# Shaping a minibinder around a hydrophobic patch on flavodoxin

A phenylalanine sits in the middle of this site on a Bacillota flavodoxin, surrounded by side chains from the third and fourth helices of a 67-residue minibinder.

Target sequence: MRTIILYYTFGGATMTEAEKLASELKADCVRVREKKKRGLFTAFLPGCPQAMKRKASDIEPLGVDLTGYDRIALGAPIWASYPAPAFNSMVKLLPANKEVELFFCSGGGDTSESRAGTIKLVEDMGCTVVSYRDVNTGGKPKKLEE

Starting binder: MSEEELREELEEMAKFFKENAGIIEELKKKSKVLRELYEMIKDAIDTGSLEKLNEVKEPMEEYMGQH

In silico complex, binder last:
Amino acid sequence: MRTIILYYTFGGATMTEAEKLASELKADCVRVREKKKRGLFTAFLPGCPQAMKRKASDIEPLGVDLTGYDRIALGAPIWASYPAPAFNSMVKLLPANKEVELFFCSGGGDTSESRAGTIKLVEDMGCTVVSYRDVNTGGKPKKLEE
Amino acid sequence: MSEEELREELEEMAKFFKENAGIIEELKKKSKVLRELYEMIKDAIDTGSLEKLNEVKEPMEEYMGQH
């Protein structure tokens, strides 16, 4: 089974979880970057409302062909009970007929409010959600390099 | 964060706040933390004060940095 992990991270907590999962699964691991870097305040406003509206932000080209994998894991921070906007962009890249794992990171939030809609977005791409986790990443965020 | 960066973010937030009051009220209902953050940001916007925005930095880093 070939697995790839795609993740968007803002404060570093999602990156930490993605790197841990990559080691456990022996998976390829690719960071997804938005074309426009968010500042601290603009990640919160407008970022949280954008997440609630399921906006797909503009992302840099992925640089990898997803069709060669059997399983794709998608990771993102939880903003206002929704996956961050870059998650919606990652979903649009999914090839059909894949098994998808989902993990959403925060210091205490959850996505129970948005979960059903999130699963539907993935299923609408012709994929099956085989794992769904809200991960409490607690503690201080890891500092990100540029 | 530079003063220029703070001012740019304040202006972007002010524009969004003006145009999107309904969704902001929904966000404030999600938790006490979100309500308090939005109220502090609204005060900084209404006064145009970068000093007030800078005071929001630590609680905002605590909230956003855990995500």
């Amino acid at each position: 089974m070939r697995t790839i992990i795609l993740y968007y991270t803002f404060g570093g907590a999602t990156m930490t979880e993605a790197e841990k999962l990559a080691s456990e699964l022996k998976a390829d691991c690719v960071r997804v970057r938005e074309k426009k870097k968010r500042g601290l305040f603009t990640a919160f406003l407008p970022g949280c409302p954008q997440a609630m509206k399921r906006k797909a932000s503009d992302i840099e080209p992925l640089g990898v062909d997803l069709t060669g994998y059997d399983r794709i894991a998608l990771g993102a921070p939880i903003w206002a009970s929704y996956p961050a906007p870059a998650f919606n962009s990652m979903v649009k890249l999914l090839p059909a007929n894949k098994e998808v794992e989902l993990f959403f990171c925060s210091g205490g939030g959850d996505t129970s409010e948005s979960r059903a809609g999130t699963i539907k977005l993935v299923e609408d791409m012709g994929c099956t959600v085989v794992s769904y986790r809200d991960v409490n990443t607690g503690g201080k965020p890891k500092k990100l390099e540029e | 964060m530079s003063e220029e960066e703070l001012r740019e973010e304040l202006e972007e937030m002010a524009k969004f706040f003006k145009e999107n009051a309904g969704i902001i009220e929904e966000l404030k209902k999600k938790s006490k933390v979100l309500r308090e953050l939005y109220e502090m940001i609204k005060d900084a916007i209404d006064t145009g004060s970068l000093e007030k925005l800078n005071e929001v930095k630590e609680p905002m880093e605590e909230y956003m940095g855990q995500h």

That residue is the target's Phe44, part of a largely nonpolar stretch running from Leu40 to Met52. Nearby, the binder's C-terminal tail reaches toward the target loops carrying Phe10 and Trp79. All structures and effects here are computed rather than measured, with outcomes resting on how a structure prediction model rates the interface. Each design is compared with its parent, the best design up to that point.

## The chain ends and the helical face

With M1V/H67Q, the design ranks about level with the parent. The binder's Met1 only grazes target Leu40, and valine makes no steady contact. At the other end, His67 lies against target Ile78, Trp79 and Ser106, while glutamine keeps only Ser106. The histidine's extra packing apparently adds little.

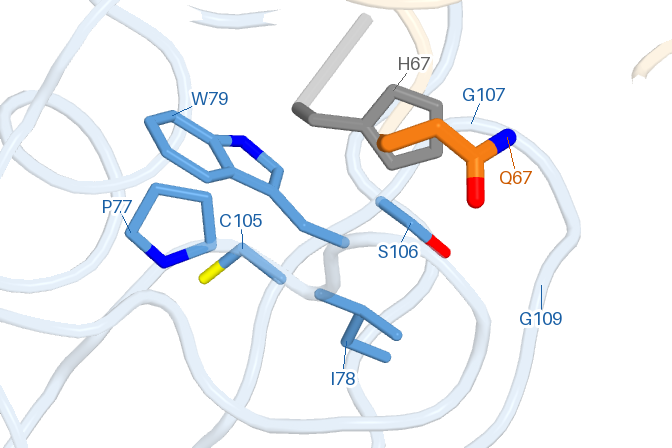
H67Q near target Ile78, Trp79 and Ser106, with the old side chain in gray, the new one in orange and target residues in blue. Only one of the repeated predictions is pictured each time, with dashes for its possible hydrogen bonds; the text counts only contacts that most of the models share.

L27K/L53R is predicted to bind much more weakly. Leu27, on binder helix 2, nestles against target Cys48, Pro49 and Met52, whereas lysine just brushes Met52. On helix 4, Arg53 still meets target Phe41 as the leucine did. Placing charges against nonpolar surface is a likely cost, though the two changes cannot be separated.

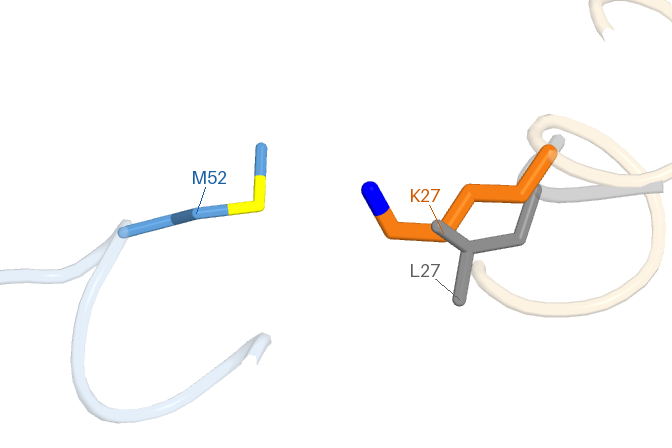
L27K beside target Met52, with the old binder laid onto the new pose.

Y38H leaves the modelled interface about as good as before. The tyrosine on binder helix 3 touches target Phe44 and Leu45, and the smaller histidine reaches only Phe44. Its contact with Leu45 seems dispensable.

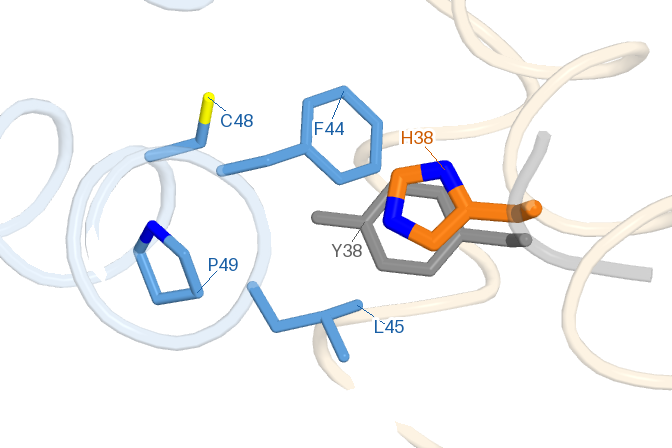
Y38H with target Phe44, Leu45, Cys48 and Pro49.

Y38F also performs like the parent in silico. Phenylalanine keeps the ring against target Phe44 and Leu45, suggesting that the tyrosine hydroxyl contributes little. Neither version of position 38 is adopted here.

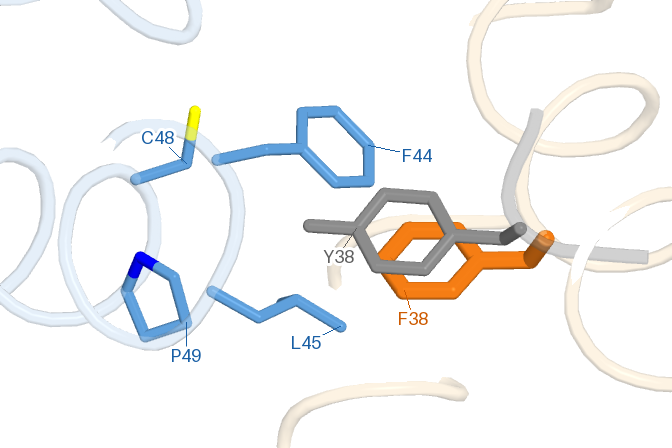
Y38F with target Phe44, Leu45, Cys48 and Pro49.

Under K30L/L53Y, the modelled interface deteriorates sharply. Lys30 on binder helix 2 does two jobs, lying along target Met52 and Ala80 while forming a salt bridge with Glu113. Leucine retains only the Met52 contact. Tyr53 stays on target Phe41, but the binder's Val56 loses touch with that ring. The missing charge pair, the bulkier residue at 53, or both could be responsible.

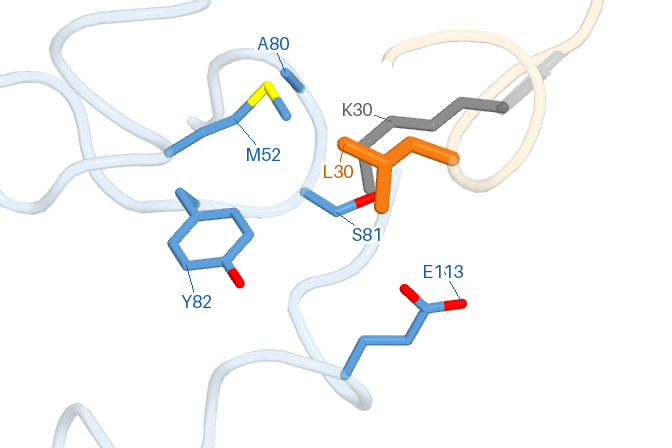
K30L among target Met52, Ala80 and Glu113.

## Helix 1 and the end of helix 4

E9I/M64W ranks far lower than the parent. Glu9 on binder helix 1 hydrogen-bonds to the backbone of target Phe41 and Thr42, which an isoleucine side chain cannot do, and Ile9 merely rests on Phe41. Trp64 keeps the methionine's contacts with target Phe10, Leu40, Ala43, Phe44 and Trp79 and adds a hydrogen bond to the Leu40 backbone, but the binder's tail loses some packing. Lost polar bonds and crowding by the indole are both plausible causes.

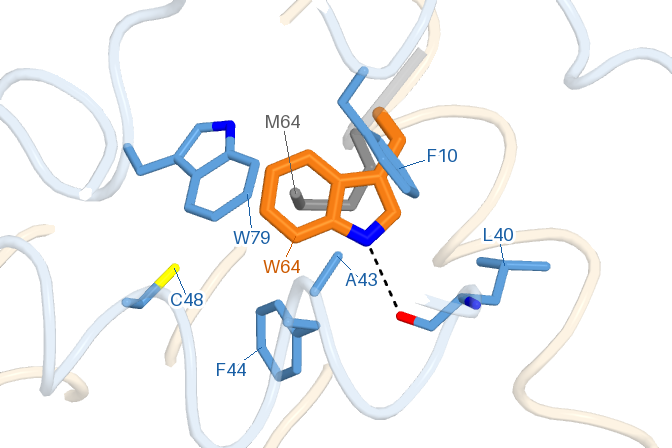
M64W among target Phe10, Leu40, Ala43, Phe44 and Trp79.

Predicted binding is essentially unchanged by E12G. Glycine gives up the helix 1 glutamate's salt bridge to target Lys36 and its contact with Thr42. Salt bridges exposed to water often yield little net energy, which may be the case here.

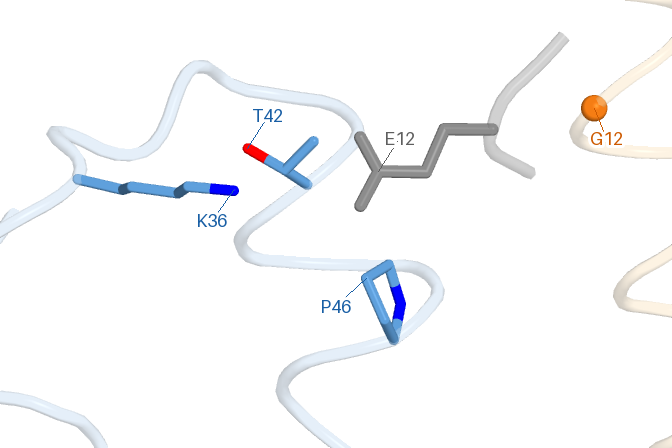
E12G opposite target Lys36, Thr42 and Pro46.

G65Y ties, more or less, with the parent in silico. The glycine at the end of binder helix 4 hardly reaches the target, while tyrosine lies against its Phe10, Gly11 and Pro141. The binder's Gln66 meanwhile stops packing against target Gly107. The added contact brings no net gain, and the starting sequence remains the parent.

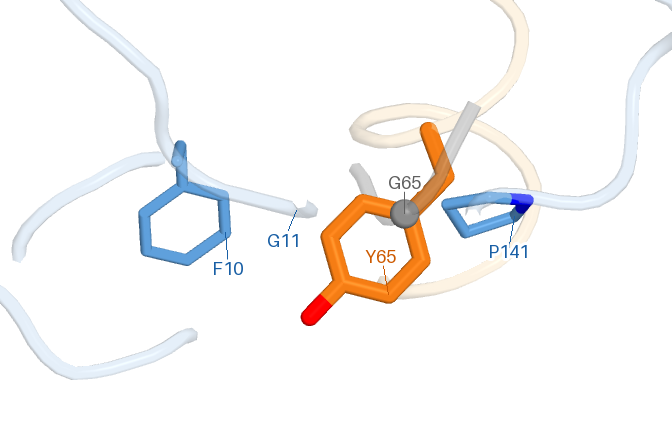
G65Y beside target Phe10, Gly11 and Pro141.

With Q66G, the modelled interface improves. Gln66 in the binder's tail has a backbone hydrogen bond to target Gly107, whereas glycine only skims Gly108 and Gly109. Elsewhere, binder Glu9 gains hydrogen bonds to target Gly39 and Thr42, and helix 2 loses some packing. The local contacts do not explain the gain, though glycine's flexibility may let the tail settle with less strain. Q66G is carried forward.

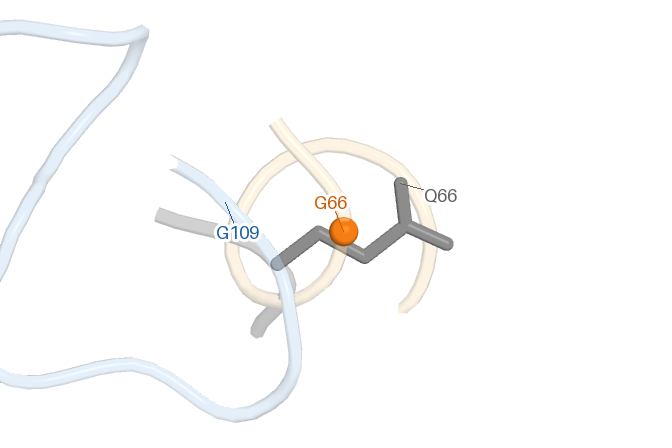
Q66G near target Gly109, with the old binder laid onto the new pose.

## Around target Phe44 and Trp79

Y38H/E62R outperforms that parent in silico and replaces it. The binder's His38 keeps only a glancing contact with target Phe44, where tyrosine met both Phe44 and Leu45. Position 62 on helix 4 has no steady target contact as either glutamate or arginine, so direct contacts offer no explanation, although binder Ile23 does regain target Pro49 and Met52. The earlier neutral result for Y38H hints at a role for E62R, but it comes from a different parent.

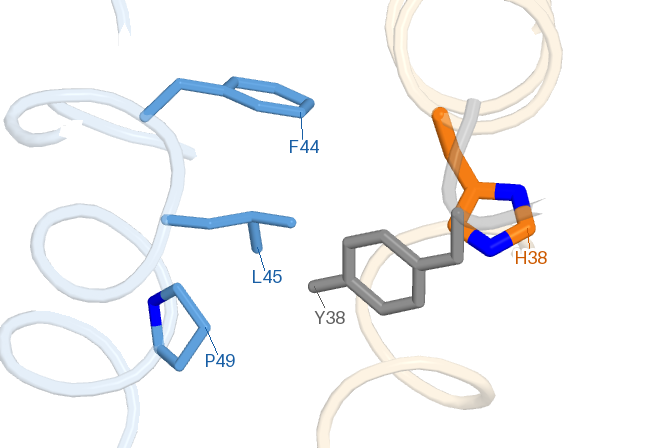
Y38H beside target Phe44, Leu45 and Pro49.

M60A is predicted to bind far more weakly. From binder helix 4, Met60 spans target Leu40, Phe41 and Phe44, and alanine is too short to hold any of them. Since this change is made alone, the loss belongs to position 60. The long, flexible methionine probably fills a central hydrophobic space that alanine leaves empty.

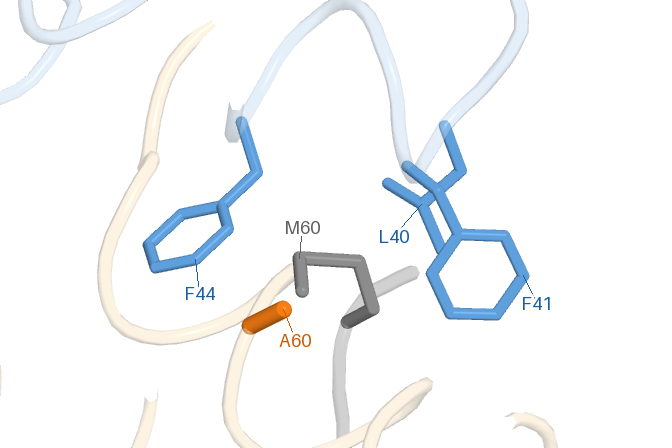
M60A facing target Leu40, Phe41 and Phe44.

M64F/H67S ranks higher and becomes the parent. Binder Phe64 occupies the same pocket as the methionine, lined by target Phe10, Leu40, Ala43, Phe44, Cys48 and Trp79, where a rigid ring may suit the aromatic walls.

In the tail, His67 had been hydrogen-bonded to target Thr14 and Ile78. Ser67 bonds through its backbone to target Thr9, Phe10 and Thr14, forms another hydrogen bond with Trp79, and stays against Pro77. This region resembles the phosphate-binding loop of flavodoxins, a natural fit for small polar groups. Either change, or both, could supply the improvement.

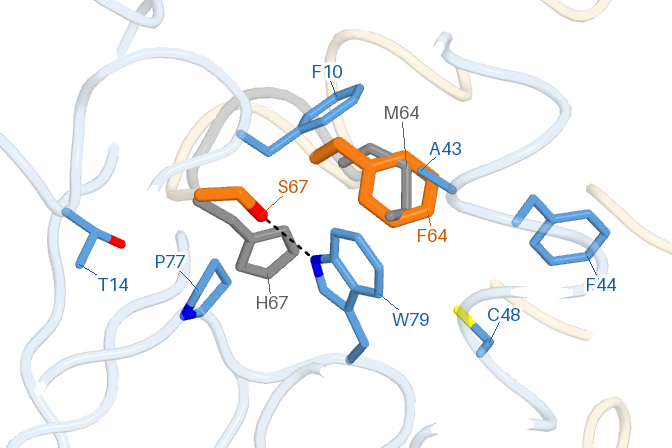
M64F and H67S with target Phe10, Thr14, Phe44, Pro77 and Trp79.

## The ridge from target Phe44 to Met52

L27H underperforms the parent in silico by a wide margin. Binder Leu27 now touches target Phe44, Cys48, Pro49 and Met52. Histidine keeps these apart from Pro49, so the large drop probably reflects the cost of burying a polar ring against nonpolar groups. That reading also fits the earlier design with lysine here.

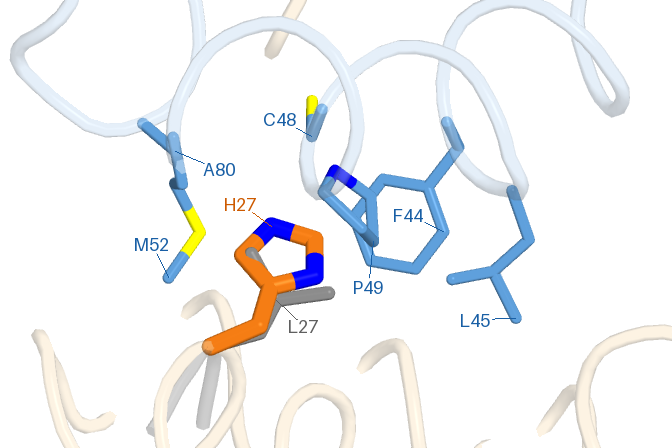
L27H among target Phe44, Cys48, Pro49 and Met52.

The modelled interface deteriorates with F16G/L37H. Phe16 on binder helix 1 covers target Leu45, Pro46 and Pro49, and glycine leaves only a faint contact with Pro46. On helix 3, histidine loses the hold that Leu37 has on target Phe44. Both changes remove hydrophobic packing, and glycine may also loosen the helix, so neither can be singled out.

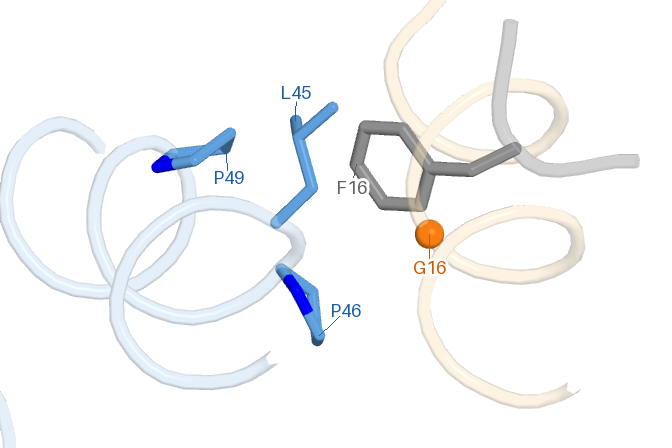
F16G over target Leu45, Pro46 and Pro49.

## The aromatic pocket and the tail

Y63F/S67I ranks much lower. In the parent, binder Tyr63 hydrogen-bonds to the backbone of target Ala80, and Ser67 sits among target Thr9, Phe10, Thr14 and Trp79. Both changes remove a hydroxyl, and isoleucine adds branched bulk in a polar spot. These are possible causes only, because the variant cannot be placed reliably on the target and its contacts are unknown.

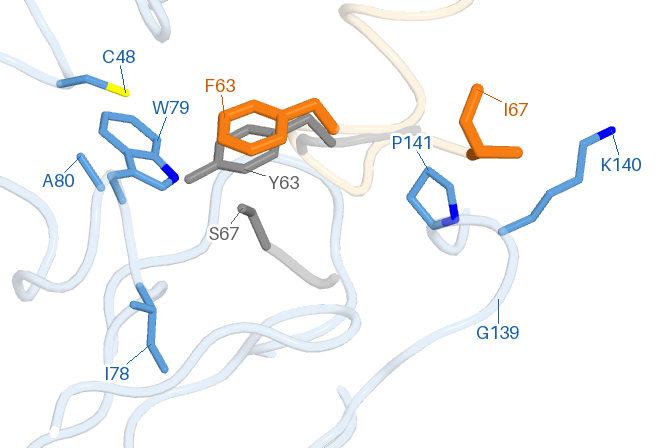
Y63F and S67I, with the variant laid onto the parent's pose, near target Ile78, Trp79, Ala80 and Pro141.

For F64H/S67A, the prediction is weaker binding. Binder His64 makes hydrogen bonds to target Trp79 and the Phe44 backbone, but gives up the phenylalanine's packing against Leu40, Phe44 and Cys48. Ala67 loses the serine's hydrogen bonds and only brushes target Gly11, Gly12, Ala13 and Lys142. The new polar bonds apparently fail to offset the combined losses in pocket and tail, and the parent is retained.

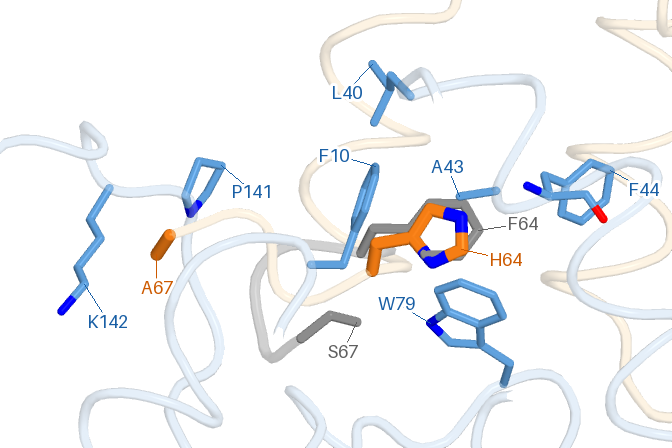
F64H and S67A with target Phe10, Leu40, Phe44, Trp79 and Lys142.

## The interface as a whole

The best design carries Y38H/E62R/M64F/Q66G/H67S and ranks far higher than the start, with a confidently predicted interface.

Final binder: MSEEELREELEEMAKFFKENAGIIEELKKKSKVLRELHEMIKDAIDTGSLEKLNEVKEPMERYFGGS

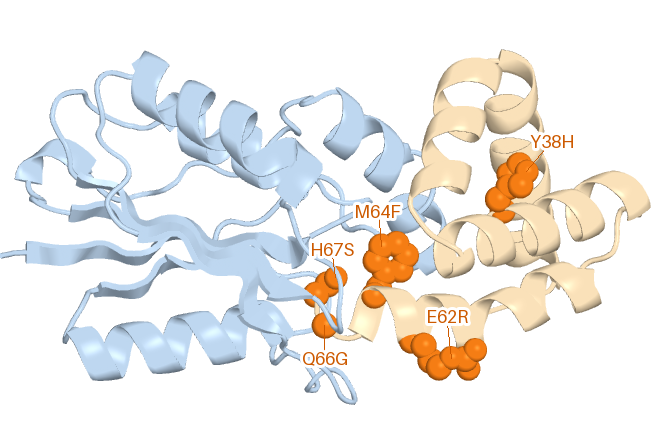
The final complex, with the target in pale blue, the binder in pale orange and side chains that differ from the start as orange spheres.

The predictions favor a binder that covers the target's Leu40 to Met52 stretch with sizeable nonpolar side chains. The clearest evidence is for binder Met60, over target Leu40, Phe41 and Phe44, and for Leu27, against Phe44, Cys48, Pro49 and Met52. Paired changes suggest similar roles for binder Phe16, Leu37 and Leu53, and support phenylalanine at 64 in the pocket beside target Trp79.

Around that core, the favored designs keep specific polar partners: binder Glu9 near target Phe41, Lys30 with Glu113, and Tyr63 with the Ala80 backbone, though none is tested alone. In the tail, they favor glycine at 66 and a small hydrogen-bonding residue, serine, at 67. Binder positions 12, 38 and 65 tolerate the changes tried, and Arg62 is retained without a clear interface role.

The changes to avoid, by these predictions, are shrinking the core side chains, putting charged or polar groups in place of the central hydrophobic ones, and replacing those polar partners with purely nonpolar residues.